The target is an NAD-dependent epimerase/dehydratase family protein from Escherichia coli.

Target sequence: HEFQEGNTDFTKLIVDFLLCNAKKTPIMLSSSIQAECDNAYGKSKASAEKIIQHYGHVSGAEYYIYRLPNVFGKWCRPNYNSFVATFCHRIANDQDIIIHDPTAEVELVYIDDFCTDAINLLNNKYESGFKNIKPTYSITVGEVANLIYKFKESRHTLITENVGQGFTRALYSTW

Starting minibinder: MSDKEYELFAKDVKIIESYNPDSDSSDEEFELLLKMLKDSDAFIFIFDDGQVFAVKKKDKKKKQ

Folding the sequences together gives this model.
Amino acid sequence: HEFQEGNTDFTKLIVDFLLCNAKKTPIMLSSSIQAECDNAYGKSKASAEKIIQHYGHVSGAEYYIYRLPNVFGKWCRPNYNSFVATFCHRIANDQDIIIHDPTAEVELVYIDDFCTDAINLLNNKYESGFKNIKPTYSITVGEVANLIYKFKESRHTLITENVGQGFTRALYSTW
Amino acid sequence: MSDKEYELFAKDVKIIESYNPDSDSSDEEFELLLKMLKDSDAFIFIFDDGQVFAVKKKDKKKKQ
């Protein structure tokens, strides 16, 4: 509710200000794969997308929309946009985690990969519109929790899991 | 987690202004952001948590 209003309201204020001042400032919007979902979060993101698309159409400014899956990585905020950060925080502090469905598959993207892609927008010219982000990872909620528990246990044994593999390496760096 | 959760991003770009809706000074930050956007060019990044960054490329500077 409050979270949803914040995302859409400020986006519109910025776009309206830019249009009123005849600016062509490029904009990147972090949206979500849930933008097509019929829930409050998805509707907020879909509304922000439409605002940015309108801005690009009217002004001719460059615009870029990333419909991101769940973002994870070092310094992601727990309790906002990353269940991985929440799991890492709670498990590291010997607190319980709640998993409603451990077999639920989720799509994840590592924050460093997203930031690298977004920074490239400054250095290169791309077509305006929706941008695809790679790599992403498909994994179950239970598997994520299990890997984090293994990382915690490996500190005691001085034996580290194989962290040279894609998602496992990114998750270990998050831990 | 630190208040500097997006410092990784800032290492690769020059941040001209930023706005964090959860900051105690968020109203002042938003007004400064708008003033900067009116007076100069930048690239705006709007993140999922509502944070907004106005950025430019970092210059390739020779160390002095």
């Amino acid at each position: 509710h409050e979270f949803q209003e914040g995302n859409t309201d400020f986006t519109k204020l910025i776009v309206d200000f830019l249009l009123c001042n005849a600016k062509k400032t490029p904009i990147m919007l972090s949206s979500s794969i849930q933008a097509e979902c019929d829930n409050a979060y998805g509707k907020s993101k879909a509304s922000a997308e439409k605002i940015i698309q309108h801005y690009g159409h009217v002004s001719g400014a460059e615009y870029y929309i990333y419909r991101l899956p769940n973002v994870f990585g070092k310094w992601c905020r727990p309790n906002y946009n990353s269940f991985v950060a929440t799991f890492c925080h709670r498990i590291a502090n010997d607190q319980d985690i709640i998993i409603h469905d451990p077999t639920a598959e989720v799509e994840l993207v590592y924050i460093d990969d997203f930031c690298t892609d977004a920074i490239n927008l400054l250095n290169n010219k791309y077509e305006s519109g929706f941008k695809n982000i790679k790599p992403t990872y498909s994994i179950t909620v239970g598997e994520v929790a299990n890997l984090i528990y293994k990382f915690k246990e490996s500190r005691h044994t001085l034996i580290t899991e194989n962290v040279g593999q894609g998602f496992t390496r990114a998750l270990y760096s998050t831990w | 987690m630190s208040d500097k959760e997006y410092e990784l991003f800032a290492k690769d770009v020059k941040i001209i202004e930023s706005y964090n809706p959860d900051s105690d000074s968020s109203d002042e930050e938003f007004e400064l952001l708008l003033k900067m956007l009116k007076d100069s060019d930048a690239f705006i990044f709007i993140f999922d948590d509502g944070q907004v960054f106005a950025v430019k490329k970092k210059d390739k500077k020779k160390k002095q």

Every structure and binding outcome here is computed, and none has been measured in an experiment.

The first mutant, E5I, in the binder's first helix, ranks higher than the starting design. The glutamate lay against the target's W75 and formed a salt bridge with its R77. Isoleucine gives up that bridge, keeps W75 and also reaches the target's I111 and C115. This largely greasy patch probably suits a branched hydrocarbon better than a charge. The mutant becomes the best design so far.

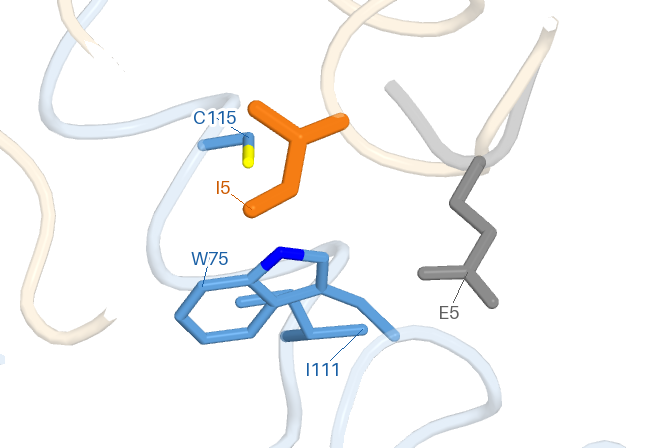
E5I beside target W75, I111 and C115, with the old binder laid onto the new pose, the old side chain gray, the new one orange and target residues blue. Each close-up shows one of several predicted models, with close polar atoms joined by dashes; the discussion ignores those that don't recur across predictions.

Combining Y19I, F43K, I44A and D48A is expected to reduce affinity sharply. In the binder's second strand, F43 nestled among target P26, Y64, L121 and L122, whereas lysine only hydrogen-bonds to N123. A44 lacks the backbone hydrogen bonds I44 made to target P26 and M28. Binder position 19 lets go of target F10, position 48 loses its polar links to target N7, Y41 and K45, and the pose shifts. The blame cannot be assigned to any one mutation.

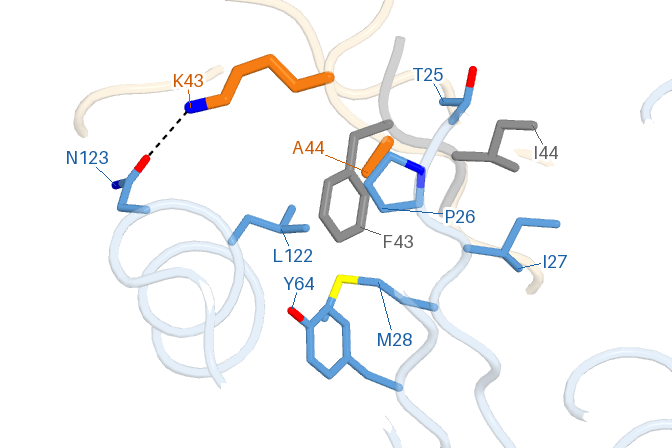
F43K and I44A with target residues including P26, M28, Y64 and N123.

A mutant carrying D12W, D22E, L37M and F43A ranks far lower than the best design so far. It has no reliably predicted placement, so its new contacts are unknown. Shrinking F43 to alanine plausibly empties the hydrophobic site by target L122, but the mutant also alters the residues that met target I119, R77 and L18.

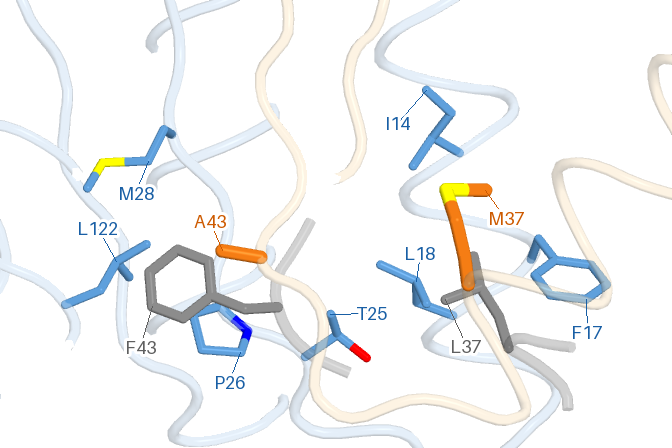
F43A and L37M with target residues including L18, P26 and L122.

D22N, in a binder loop, leaves the ranking essentially unchanged. Aspartate formed a salt bridge with target R77, which the neutral asparagine only grazes. That charge pair appears to contribute little, and D22 stays.

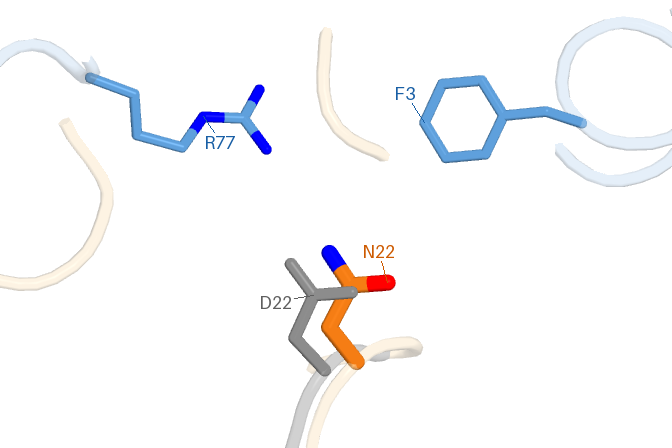
D22N with target F3 and R77.

Together, S40Q, D41Y, I44Y and F47S are expected to reduce affinity greatly. No dependable pose emerges. Previously, binder S40 and D41 sat by target K23, I44 lay against T25 and I27, and F47 covered M28 and F114. Tyrosine may crowd the strand at 44, and serine offers little hydrophobic surface at 47, though neither effect is isolated.

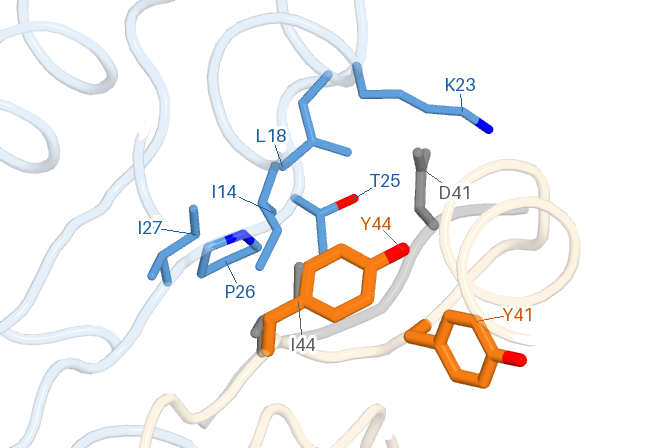
I44Y and D41Y with target residues including K23, T25 and I27.

The mutant with I5M, I44S, F45V and F47G also ranks far lower. Again, the model cannot place the binder with confidence. Besides changing the residue on target W75, it trims side chains along the second strand, including F45, which rested on target M28, A118 and L122. Losing so much nonpolar surface is a likely cause, and glycine may also loosen the strand.

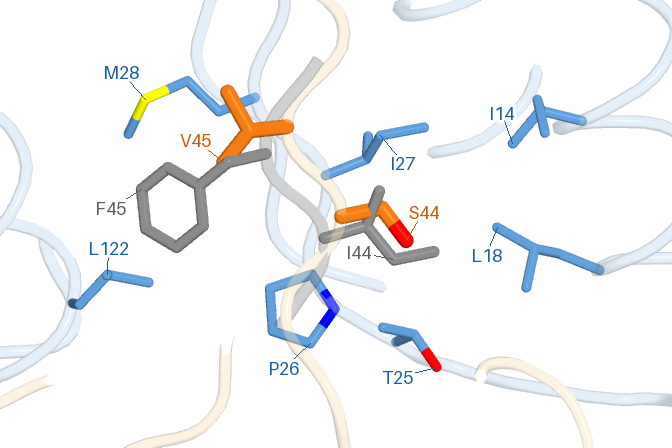
I44S and F45V with target residues including I27, M28 and L122.

P21V, another binder loop mutation, is expected to reduce affinity. Proline had no persistent contact with the target, while valine touches its F10. Other contacts rearrange, with binder F43 gaining target I27 and binder I46 losing it. The contacts do not clearly explain the drop, though proline's rigidity may help shape the loop.

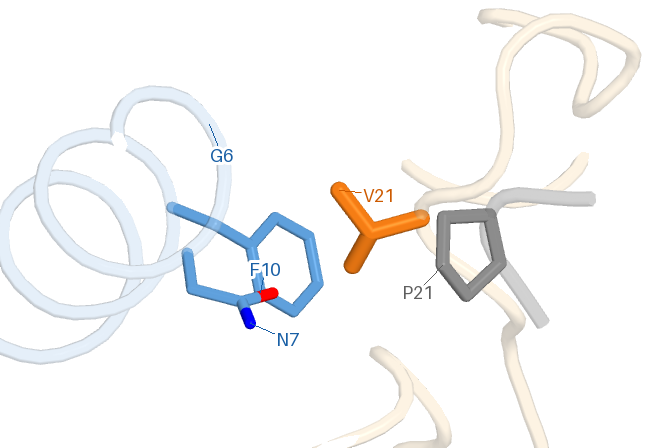
P21V with target G6, N7 and F10.

With I5T, Y19I, D49I and K57P, the design ranks much lower. Threonine at 5 merely brushes target W75 and loses I111 and C115, consistent with that patch preferring a hydrophobic partner. Binder I19 still meets target F10, but I49 leaves the aspartate's hydrogen bond and packing with W75 for contacts with target N7 and Y80. P57 retains only a faint touch on target L122 and N123.

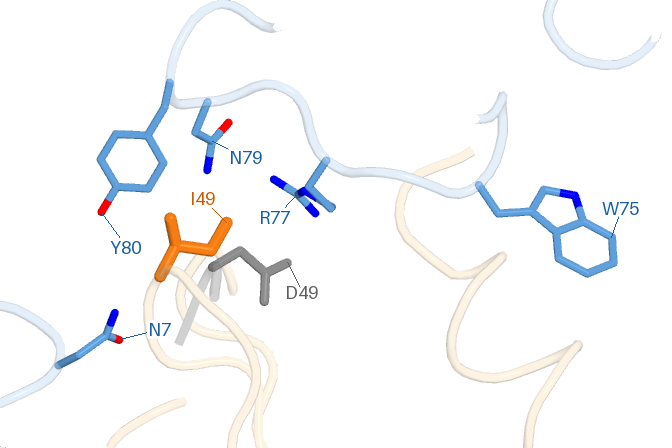
D49I with target residues including N7, W75 and Y80.

K57P alone ranks about level with the best design so far. Proline in this binder loop loses the lysine's hydrogen bond to the backbone of target L122 but still leans on that residue. The bond seems dispensable, and K57P by itself does not account for the previous mutant's fall. K57 is kept.

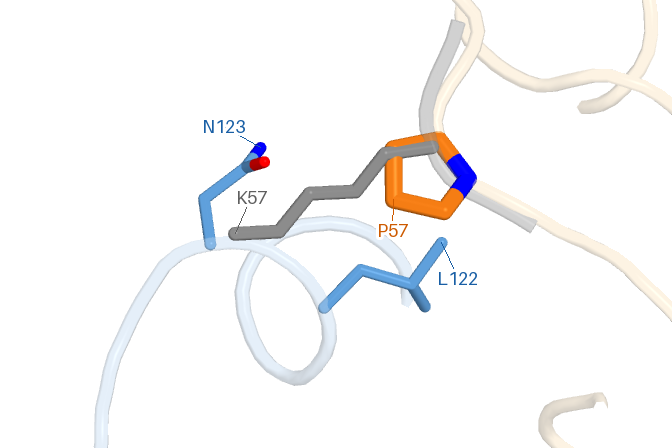
K57P with target L122 and N123.

D41E is expected to leave affinity much as it is. In the loop before the binder's second strand, aspartate formed a salt bridge with target K23, which the longer glutamate scarcely reaches. This bridge, too, looks optional, and D41 remains.

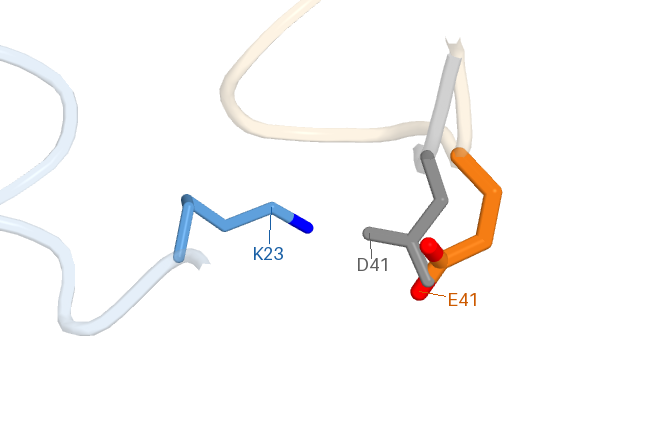
D41E with target K23.

Next door, S40D makes no real difference to the ranking. Serine hardly contacted target K23, while the new residue hydrogen-bonds to it through its backbone, and binder K4 picks up target I111. These additions bring no evident benefit and are not carried forward.

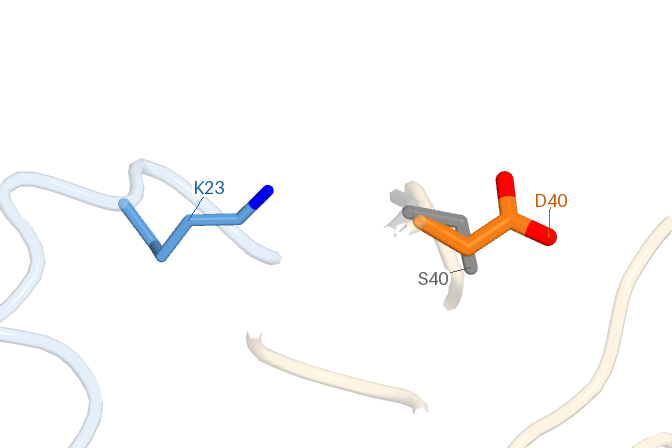
S40D with target K23.

The combination of L8R, S26A, F47M and K56R is expected to enhance affinity. In the binder's first helix, L8 lay against target D112 and C115. Arginine keeps C115 while adding a salt bridge to D112 and a hydrogen bond to target T116. Its long stem and charged tip suit this mixed surface, making it a plausible source of the gain, although no mutant tests it alone.

Meanwhile, binder M47 holds target F114 but loses M28, position 26 still has no lasting contact, and position 56 still only skims target L122. Elsewhere, binder M1 gains target W75, binder K38 gains N21, and binder K57 drops its hydrogen bond. All four mutations enter the best design so far.

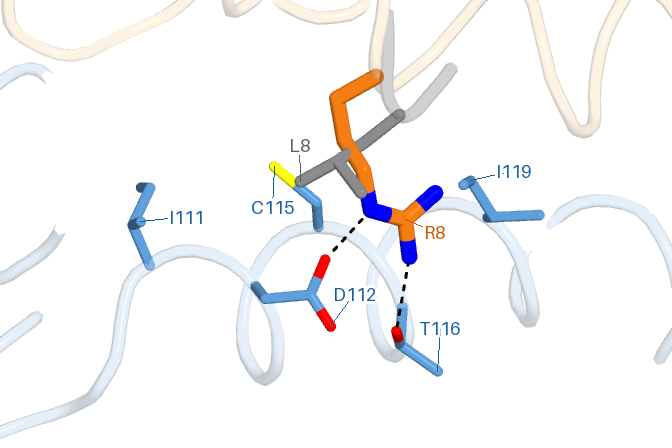
L8R with target residues including D112, C115 and T116.

On this new background, K4E ranks about the same. Lysine and glutamate both lie against target W75 from the first helix, although binder M1 loses its contact there. The sign of the charge seems unimportant at this position, and K4 stays.

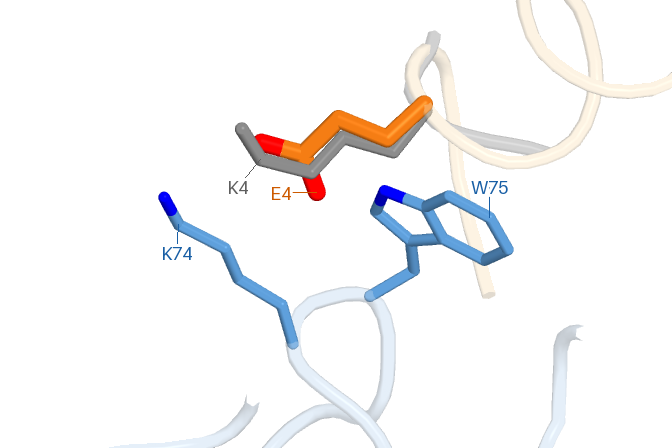
K4E with target K74 and W75.

I44S by itself is expected to reduce affinity severely. The binder no longer has a trustworthy pose. Isoleucine lay against target T25 and I27 while its backbone paired with P26 and M28. Serine could make the same backbone bonds in principle, but it is small, polar and less inclined to form a strand. Along with the earlier alanine and tyrosine mutants, this suggests a need for a well-fitting, branched hydrophobic side chain.

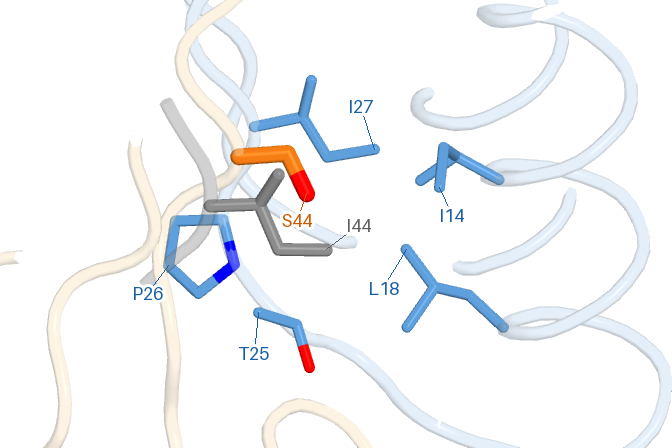
I44S with target residues including T25, P26 and I27.

A mutant with I5F, D12V, F30S and L37W ranks far lower. In the binder's second helix, F30 covered target F10, L13 and I14, all of which serine abandons, while W37 moves from the leucine's partner L18 to I14 and F17. In the first helix, F5 and V12 fail to hold target W75 and I119, respectively. Both helices lose packing, so hydrophobicity alone apparently cannot replace fit.

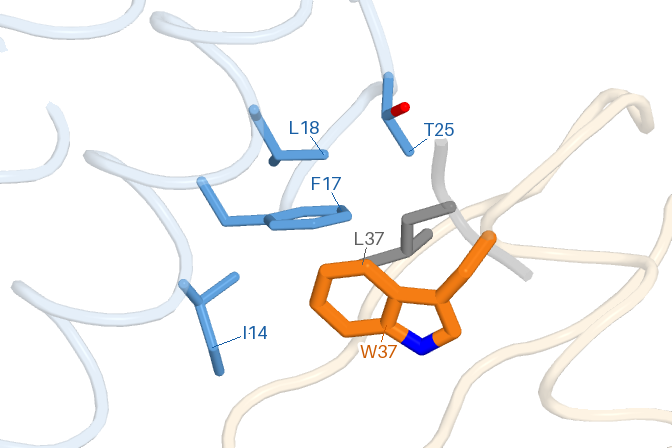
L37W with target I14, F17, L18 and T25.

F9S, D12W, L34I and D48Q together are expected to reduce affinity substantially. The predicted placement is too uncertain to read. Before, binder F9 covered target C115 and I119, D12 touched I119, L34 met F17, and the backbone of D48 bonded to N7 and K45. Removing the F9 ring is one reasonable suspect among the four changes.

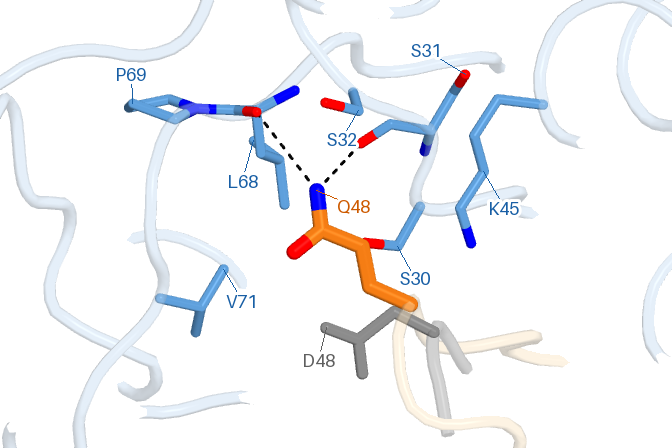
D48Q with target residues including S30, S31 and K45.

The best design overall carries E5I, L8R, S26A, F47M and K56R. It ranks higher than the start, and its interface is predicted with confidence.

Final minibinder: MSDKIYERFAKDVKIIESYNPDSDSADEEFELLLKMLKDSDAFIFIMDDGQVFAVRKKDKKKKQ

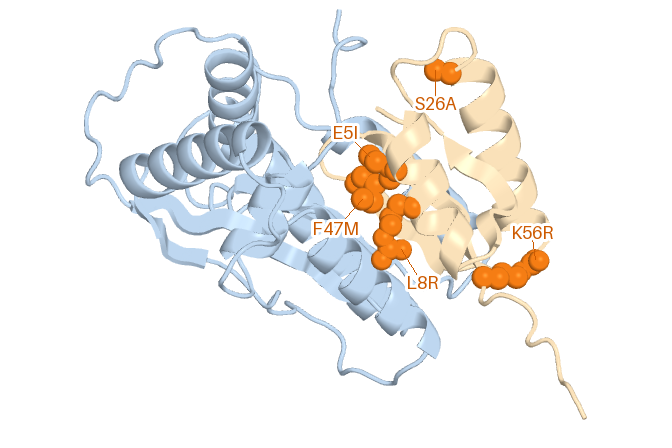
The final complex, with the target pale blue, the binder pale orange and the side chains that differ from the start as orange spheres.

The predictions favor a binder whose second strand pairs with the target's backbone at P26, M28 and S30, through I44 and I46. Isoleucine at 44 has the clearest individual support. Around it, the favored designs keep aromatic F43 and F45 against target L122 and its neighbors, and phenylalanine or methionine at 47 against target F114.

The binder's helices supply further hydrophobic cover, with F30, L34 and L37 on the target helix spanning F10 to L18, and F9 on target C115 and I119, though these were changed only in groups. Isoleucine is favored at binder position 5, by target W75, and probably arginine at 8, facing target D112 and T116.

Changes to peripheral polar contacts with target K23 and R77 make little difference on their own. The predictions argue against serine at binder position 44, valine in place of P21, and combinations that swap well-packed hydrophobic residues for small or polar ones.